Biochemist: The target is a DUF1428 domain-containing protein from a Gammaproteobacteria bacterium: MNYIDCFIVPIPAARLDDYRDMAALARKVWLDHGALDYQEYLADDVPDGQVTSLPMSVRLEDGEIIGIGIVHYTSREHRDKVMQAVMADERMTQCMQPETLPFDGQRMIWGGFSPLTGIGD

The starting nanobody, numbered sequentially along its chain, is: QVQLVESGGGLVQAGGSLRLSCTASGRTDNIYRMAWFRQAPGKERDRVSAIFLANGLTWYHDSVKGRFTISRDNAKNTVYLQMNSLKPEDTAVYYCAALDLRRGPFGLEYAYWGQGTQVTVSS

The two are predicted to dock like this:
Amino acid sequence: MNYIDCFIVPIPAARLDDYRDMAALARKVWLDHGALDYQEYLADDVPDGQVTSLPMSVRLEDGEIIGIGIVHYTSREHRDKVMQAVMADERMTQCMQPETLPFDGQRMIWGGFSPLTGIGD
Amino acid sequence: QVQLVESGGGLVQAGGSLRLSCTASGRTDNIYRMAWFRQAPGKERDRVSAIFLANGLTWYHDSVKGRFTISRDNAKNTVYLQMNSLKPEDTAVYYCAALDLRRGPFGLEYAYWGQGTQVTVSS
């Protein structure tokens, strides 16, 4: 069973091409450091919600769209090693400056998840 | 369970210099970037400078470029902010902050904050 990171990003629609370039670089860097897979997705049919929603979770602003990403690893220990290696890679740290991020990094959310076993896996 | 403790603030005349220090203690294994912020009265808290701990890559707000230098001493779990050519506009409470890898690599919501140290620049 794989361990995953999942993240949600409020992407300014006007910056989508820049975001795509950063996502492609991020995918390459994570895979180079041994992640099993790296995939990102854009909102297609995401409700605004009343009590809560994906847009509310990142305080989505006018002109932004929700993106999500999932990264797969073999284990929690593997994930921690990959994450540390990625954060030492100059390809990633150079694009993580506040002026160059194509989204508001303060509203991005991220978490690691273990498999929910026993559901027919 | 990371504690950040700032030191080095004070009163200085315009054109003078100060060196701020911030020491991290506790479970620091996942701290990957540290930053200095400042907040003047009635203003929002602004990011001043930041440094990646693993490779030393720095960032500076345009208002401090060429005057401020951030550095690190990983053996001491300490970052410094050397502030030269200080102006009255630099007067603020300066906060040290740290990013934790468990909150993701792209996030800019700092998980840990110091109590702040006052810097006052007189004209």

Structural biologist: All structures and binding effects here are computed, not measured.

Biochemist: Would you keep or drop the design with binder mutations F52→W, P105→L and L108→Y?

Structural biologist: Drop it; predicted binding suffers badly. Originally, F52 in CDR2 rests on target T93 and M96. In CDR3, P105 nestles against target W30, M83, M87 and W110, while L108 makes a backbone hydrogen bond with target G105. Larger side chains may crowd these sites, but the variant has no reliable pose to confirm that.

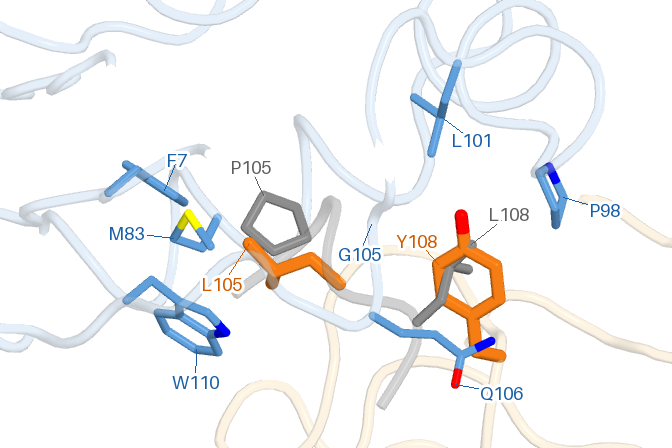
P105→L and L108→Y near target M83, G105 and W110, with old side chains gray, new ones orange and target residues blue. The close-ups each come from a single predicted structure, whose polar contacts are dashed; a bond that most other predictions lack is treated as absent in the text.

Biochemist: Verdict on F52→Y, W59→F and L101→F?

Structural biologist: Detrimental to predicted binding. W59 in CDR2 lies along target Q97 to E99 and hydrogen-bonds to E99, which a phenylalanine side chain cannot do. Binder L101 in CDR3 touches target M83, Q84 and M87. The new placement is uncertain, so that bond is only one possible explanation.

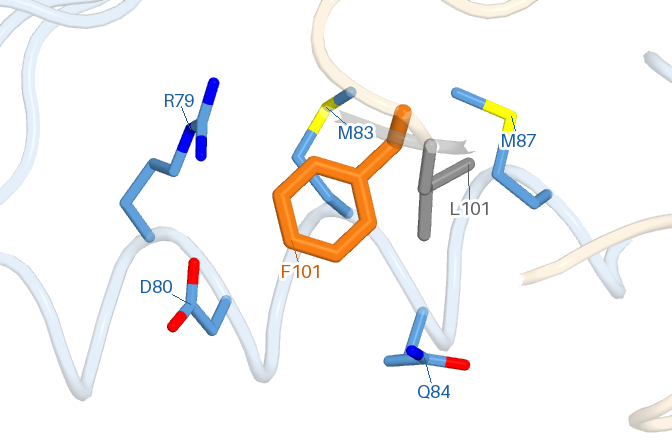
Binder L101→F beside target M83, Q84 and M87.

Biochemist: Are Y32→F, F52→Y and G104→D likely to make the binder stickier?

Structural biologist: No, it's predicted to be far less sticky. Y32 in CDR1 leans on target M87, and G104 in CDR3 grazes target M83 and W110. Aspartate may be unwelcome beside those nonpolar residues, though the new contacts can't be established.

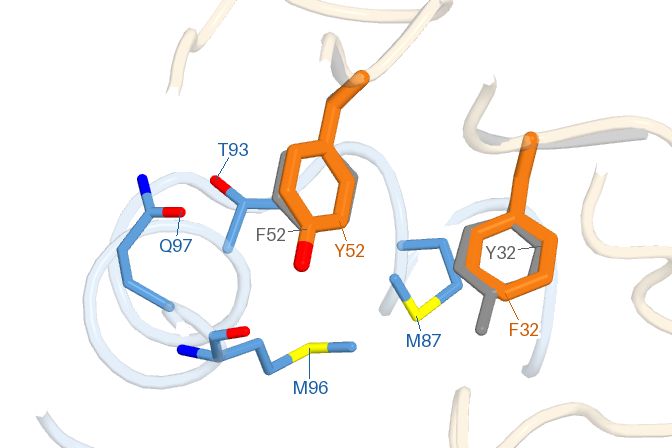
F52→Y and Y32→F, overlaid on the earlier pose, near target M87, T93 and M96.

Biochemist: Would G107→S and E109→A hurt how the binder sticks?

Structural biologist: No, they're predicted to help, and this design becomes the baseline. Both CDR3 positions only brush the target before and after, around its G105, so the contacts don't explain the gain. Replacing glycine might steady the loop, or shedding a charge might help.

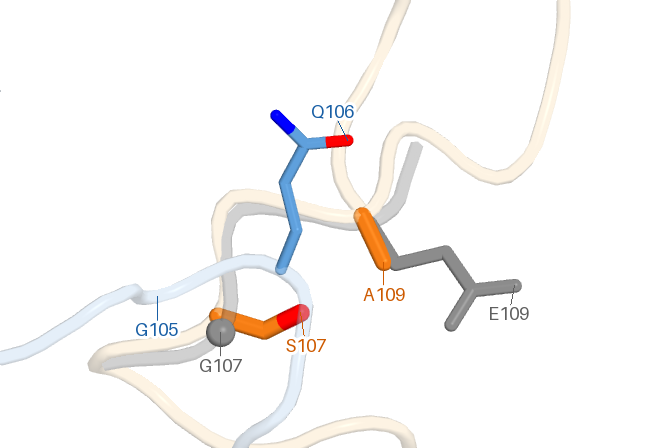
G107→S and E109→A beside target G105 and Q106.

Biochemist: Is the design with F106→D, L108→I and A109→P an upgrade or a downgrade?

Structural biologist: A large predicted downgrade. The baseline's F106 sits in a hydrophobic pocket formed by target M22, W30, M92, M96, F103, M108 and W110. Burying aspartate there would probably be costly, and proline could distort the neighboring backbone bond to target G105. With no trustworthy pose, both remain guesses.

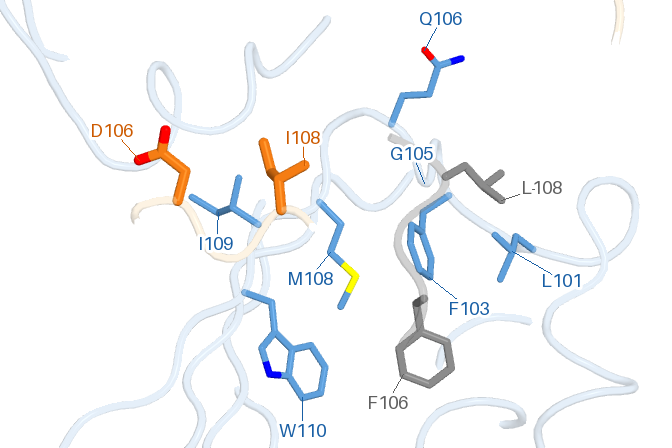
F106→D and L108→I, overlaid on the earlier pose, near target F103, G105, M108 and W110.

Biochemist: Could G104→L with F106→Y boost binding?

Structural biologist: No, predicted binding falls sharply. Leucine adds bulk where glycine just skims target W110, and tyrosine brings a hydroxyl to the hydrophobic pocket. Either could disturb CDR3, but this variant can't be placed with confidence.

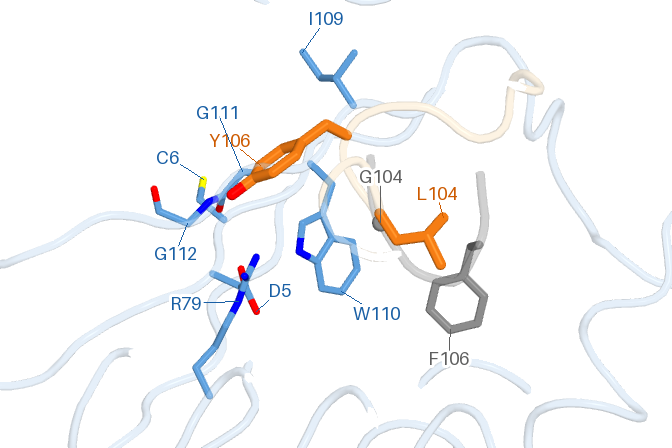
G104→L and F106→Y, overlaid on the earlier pose, with target R79, I109 and W110.

Biochemist: Would you keep N55→T or drop it?

Structural biologist: Keep it; predicted binding improves, making this the baseline. In CDR2, asparagine hydrogen-bonds to target T93 and the backbone of A88. Threonine retains the T93 bond and packs against target A88, E90 and T93, so its branched shape may fit more snugly. Elsewhere, binder D29 gains a backbone hydrogen bond to target Q84, and binder R33 trades its bond to target M96 for a salt bridge with E99.

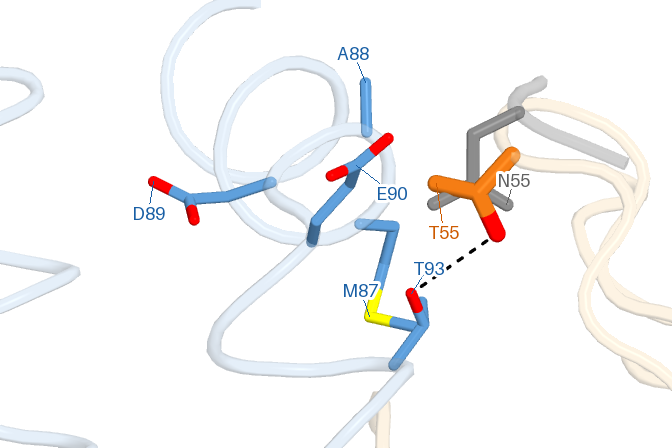
N55→T beside target A88, E90 and T93.

Biochemist: Verdict on R33→D?

Structural biologist: Detrimental, by prediction. This CDR1 arginine hydrogen-bonds to target Q97, touches P98 and pairs with E99. Aspartate makes no lasting target contact, probably because it is too short and carries the same charge as E99.

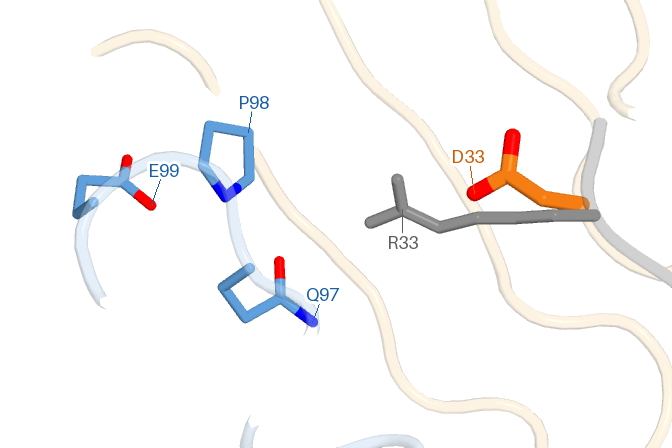
R33→D near target Q97, P98 and E99.

Biochemist: Are L101→Y, R102→W and F106→L likely to make the binder stickier?

Structural biologist: No, expect it to be much less sticky. Binder Y101 keeps leucine's partners, and W102 settles against target R79. L106 still reaches the pocket, touching target M22, M96, F103 and M108, but loses W30, M92 and L101 of the target. Poorer pocket filling is plausible, though that mutation isn't tested alone.

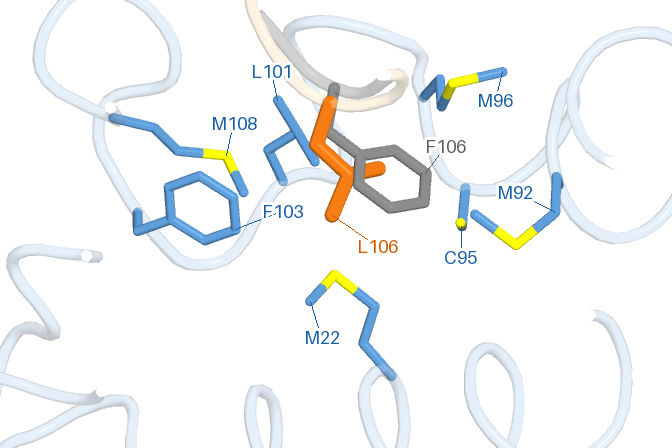
F106→L among target M22, M92, M96 and F103.

Biochemist: Would L57→V, L108→E and A109→V hurt binding?

Structural biologist: No, they're expected to help, and all enter the baseline. V57 in CDR2 stays on target T93 and Q94, exchanging Q97 for E90. E108 preserves the backbone bond to target G105 while shifting from target P98 and E99 to L101. V109 packs against target Q106, which alanine hardly reaches. The credit belongs to the set.

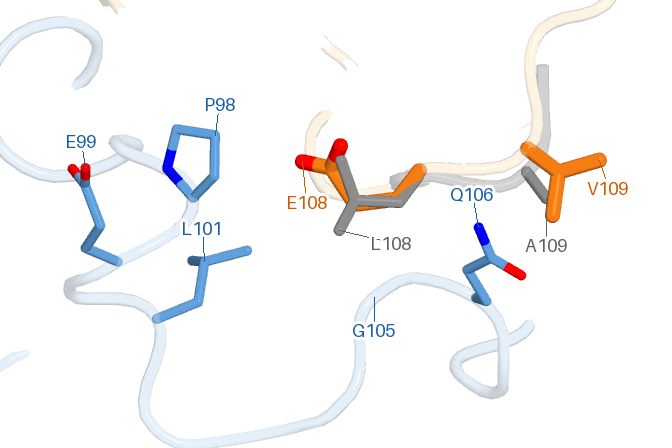
L108→E and A109→V near target L101, G105 and Q106.

Biochemist: Is combining F52→W, L101→F and R103→I an upgrade or a downgrade?

Structural biologist: A steep downgrade in modelled binding. W52 adds contact with target Q97, F101 keeps the same partners, and I103, like arginine, only grazes target W110. However, binder T55 loses its hydrogen bond and packing with target T93, and binder V57 leaves target Q94. The bulky tryptophan may be displacing its CDR2 neighbors.

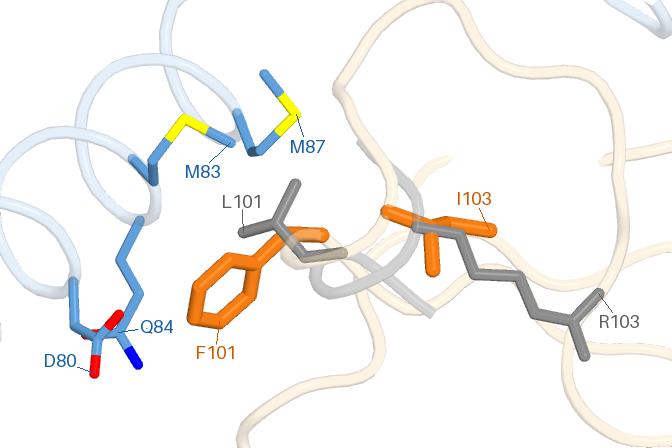
Binder L101→F and R103→I with target M83, Q84 and M87.

Biochemist: Could T55→V boost binding?

Structural biologist: No, computed binding drops. Valine has nearly threonine's shape and still touches target A88, E90 and T93, but loses the hydrogen bond to T93 and the contact with D89. That suggests the hydroxyl matters as well as the shape.

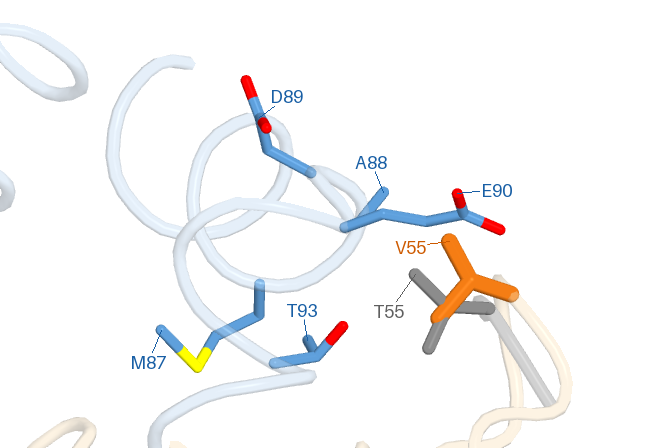
T55→V beside target A88, D89, E90 and T93.

Biochemist: Keep or drop the design with F52→Y, T55→A and F106→Y?

Structural biologist: Drop it; predicted binding suffers greatly. Y52 gains a hydrogen bond to the backbone of target M96, but A55 touches only target A88, losing the T93 bond. Y106 retains all of phenylalanine's pocket partners, so any cost there may come from burying its hydroxyl. The loss at position 55 could contribute too.

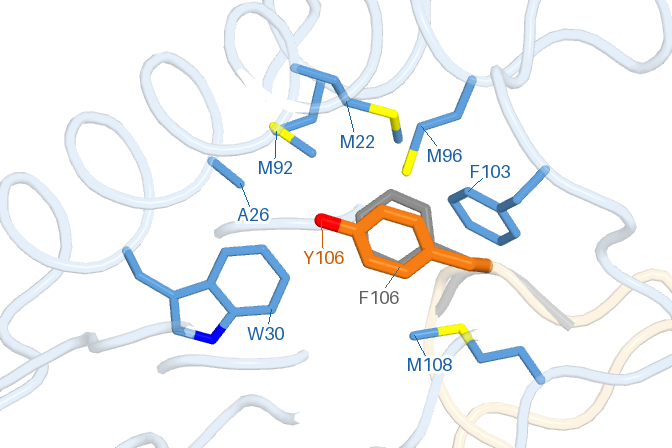
F106→Y among target M22, W30, M96 and F103.

Biochemist: Verdict on F52→Y with E108→L?

Structural biologist: Neutral for predicted binding, so the baseline stands. Y52 swaps packing on target M96 for a hydrogen bond to its backbone. L108 returns to target P98 and E99, keeping the backbone bond to G105. Both mutations may be tolerated, or their effects may cancel.

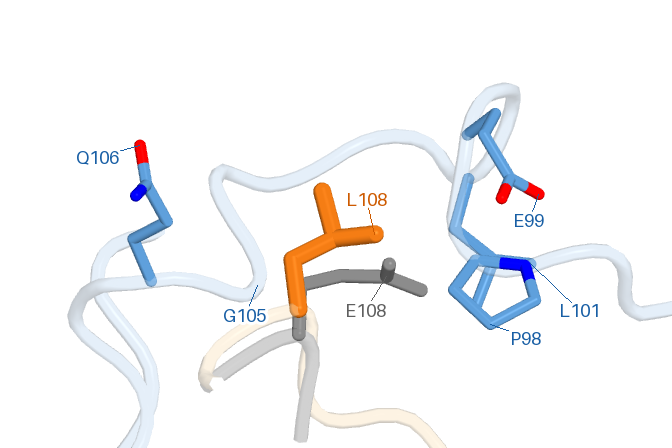
E108→L near target P98, E99, G105 and Q106.

Biochemist: Are R33→A, G104→T and P105→F likely to make the binder stickier?

Structural biologist: No, far less sticky in the predictions. A33 loses arginine's hydrogen bonds to target M96 and Q97, while T104 still only skims target W110. F105 trades target M87 for M108. Nearby, binder F106 loses target W110, and binder E108 loses its backbone bond to target G105, suggesting that added bulk unseats CDR3.

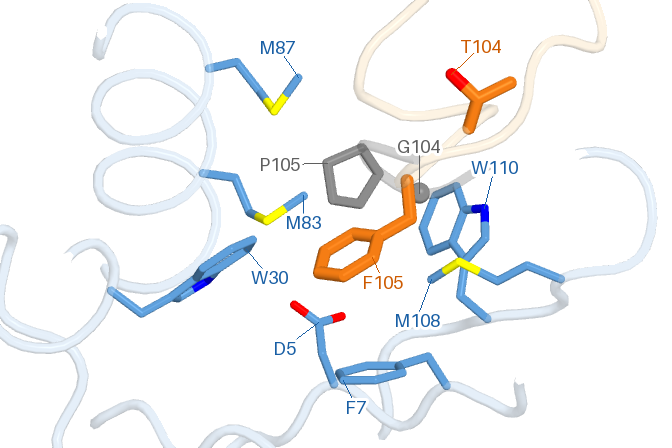
P105→F and G104→T near target W30, M83, M108 and W110.

Biochemist: Which design comes out best overall?

Structural biologist: The one carrying N55→T, L57→V, G107→S, L108→E and E109→V, the last by way of alanine. Its interface is confidently modelled, and its predicted binding is far better than the starting design's.

Its sequence is: QVQLVESGGGLVQAGGSLRLSCTASGRTDNIYRMAWFRQAPGKERDRVSAIFLATGVTWYHDSVKGRFTISRDNAKNTVYLQMNSLKPEDTAVYYCAALDLRRGPFSEVYAYWGQGTQVTVSS

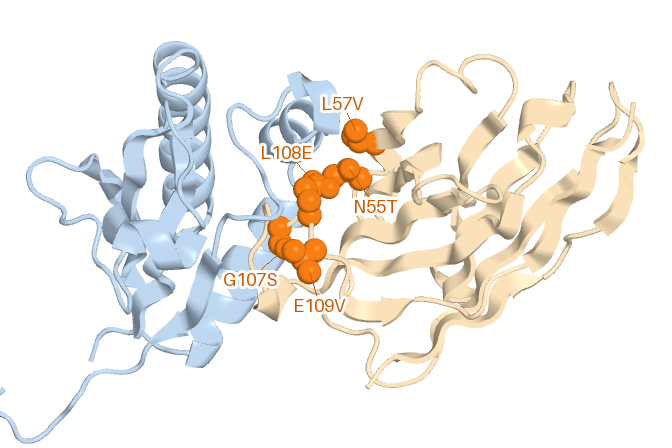
The final complex, with the target pale blue, the binder pale orange and side chains that differ from the start as orange spheres.

Biochemist: So what does this target want from a binder?

Structural biologist: The predictions favor a hydrophobic CDR3 core: binder F106 in the target's pocket of methionines and aromatics, P105 against target W30 and W110, and binder L101 on the helix bearing target M83 and M87. Designs that enlarge binder G104 or P105, or make F106 charged, more polar or smaller, all fare much worse, although each carries other mutations too.

Around that core, the clearest evidence favors two polar binder residues: a long, positive arginine at 33 reaching the target's M96 to E99 stretch, and threonine at 55, combining packing with a hydrogen bond to target T93. Avoid an acid at 33 or losing that bond at 55.

Binder W59 stays along target Q97 to E99, and position 52 appears to accept phenylalanine or perhaps tyrosine, whereas tryptophan there occurs only in much poorer designs. Binder 108 can hold glutamate or leucine with its backbone bond to target G105 intact. Valines at 57 and 109 and serine at 107 are favored as parts of combinations.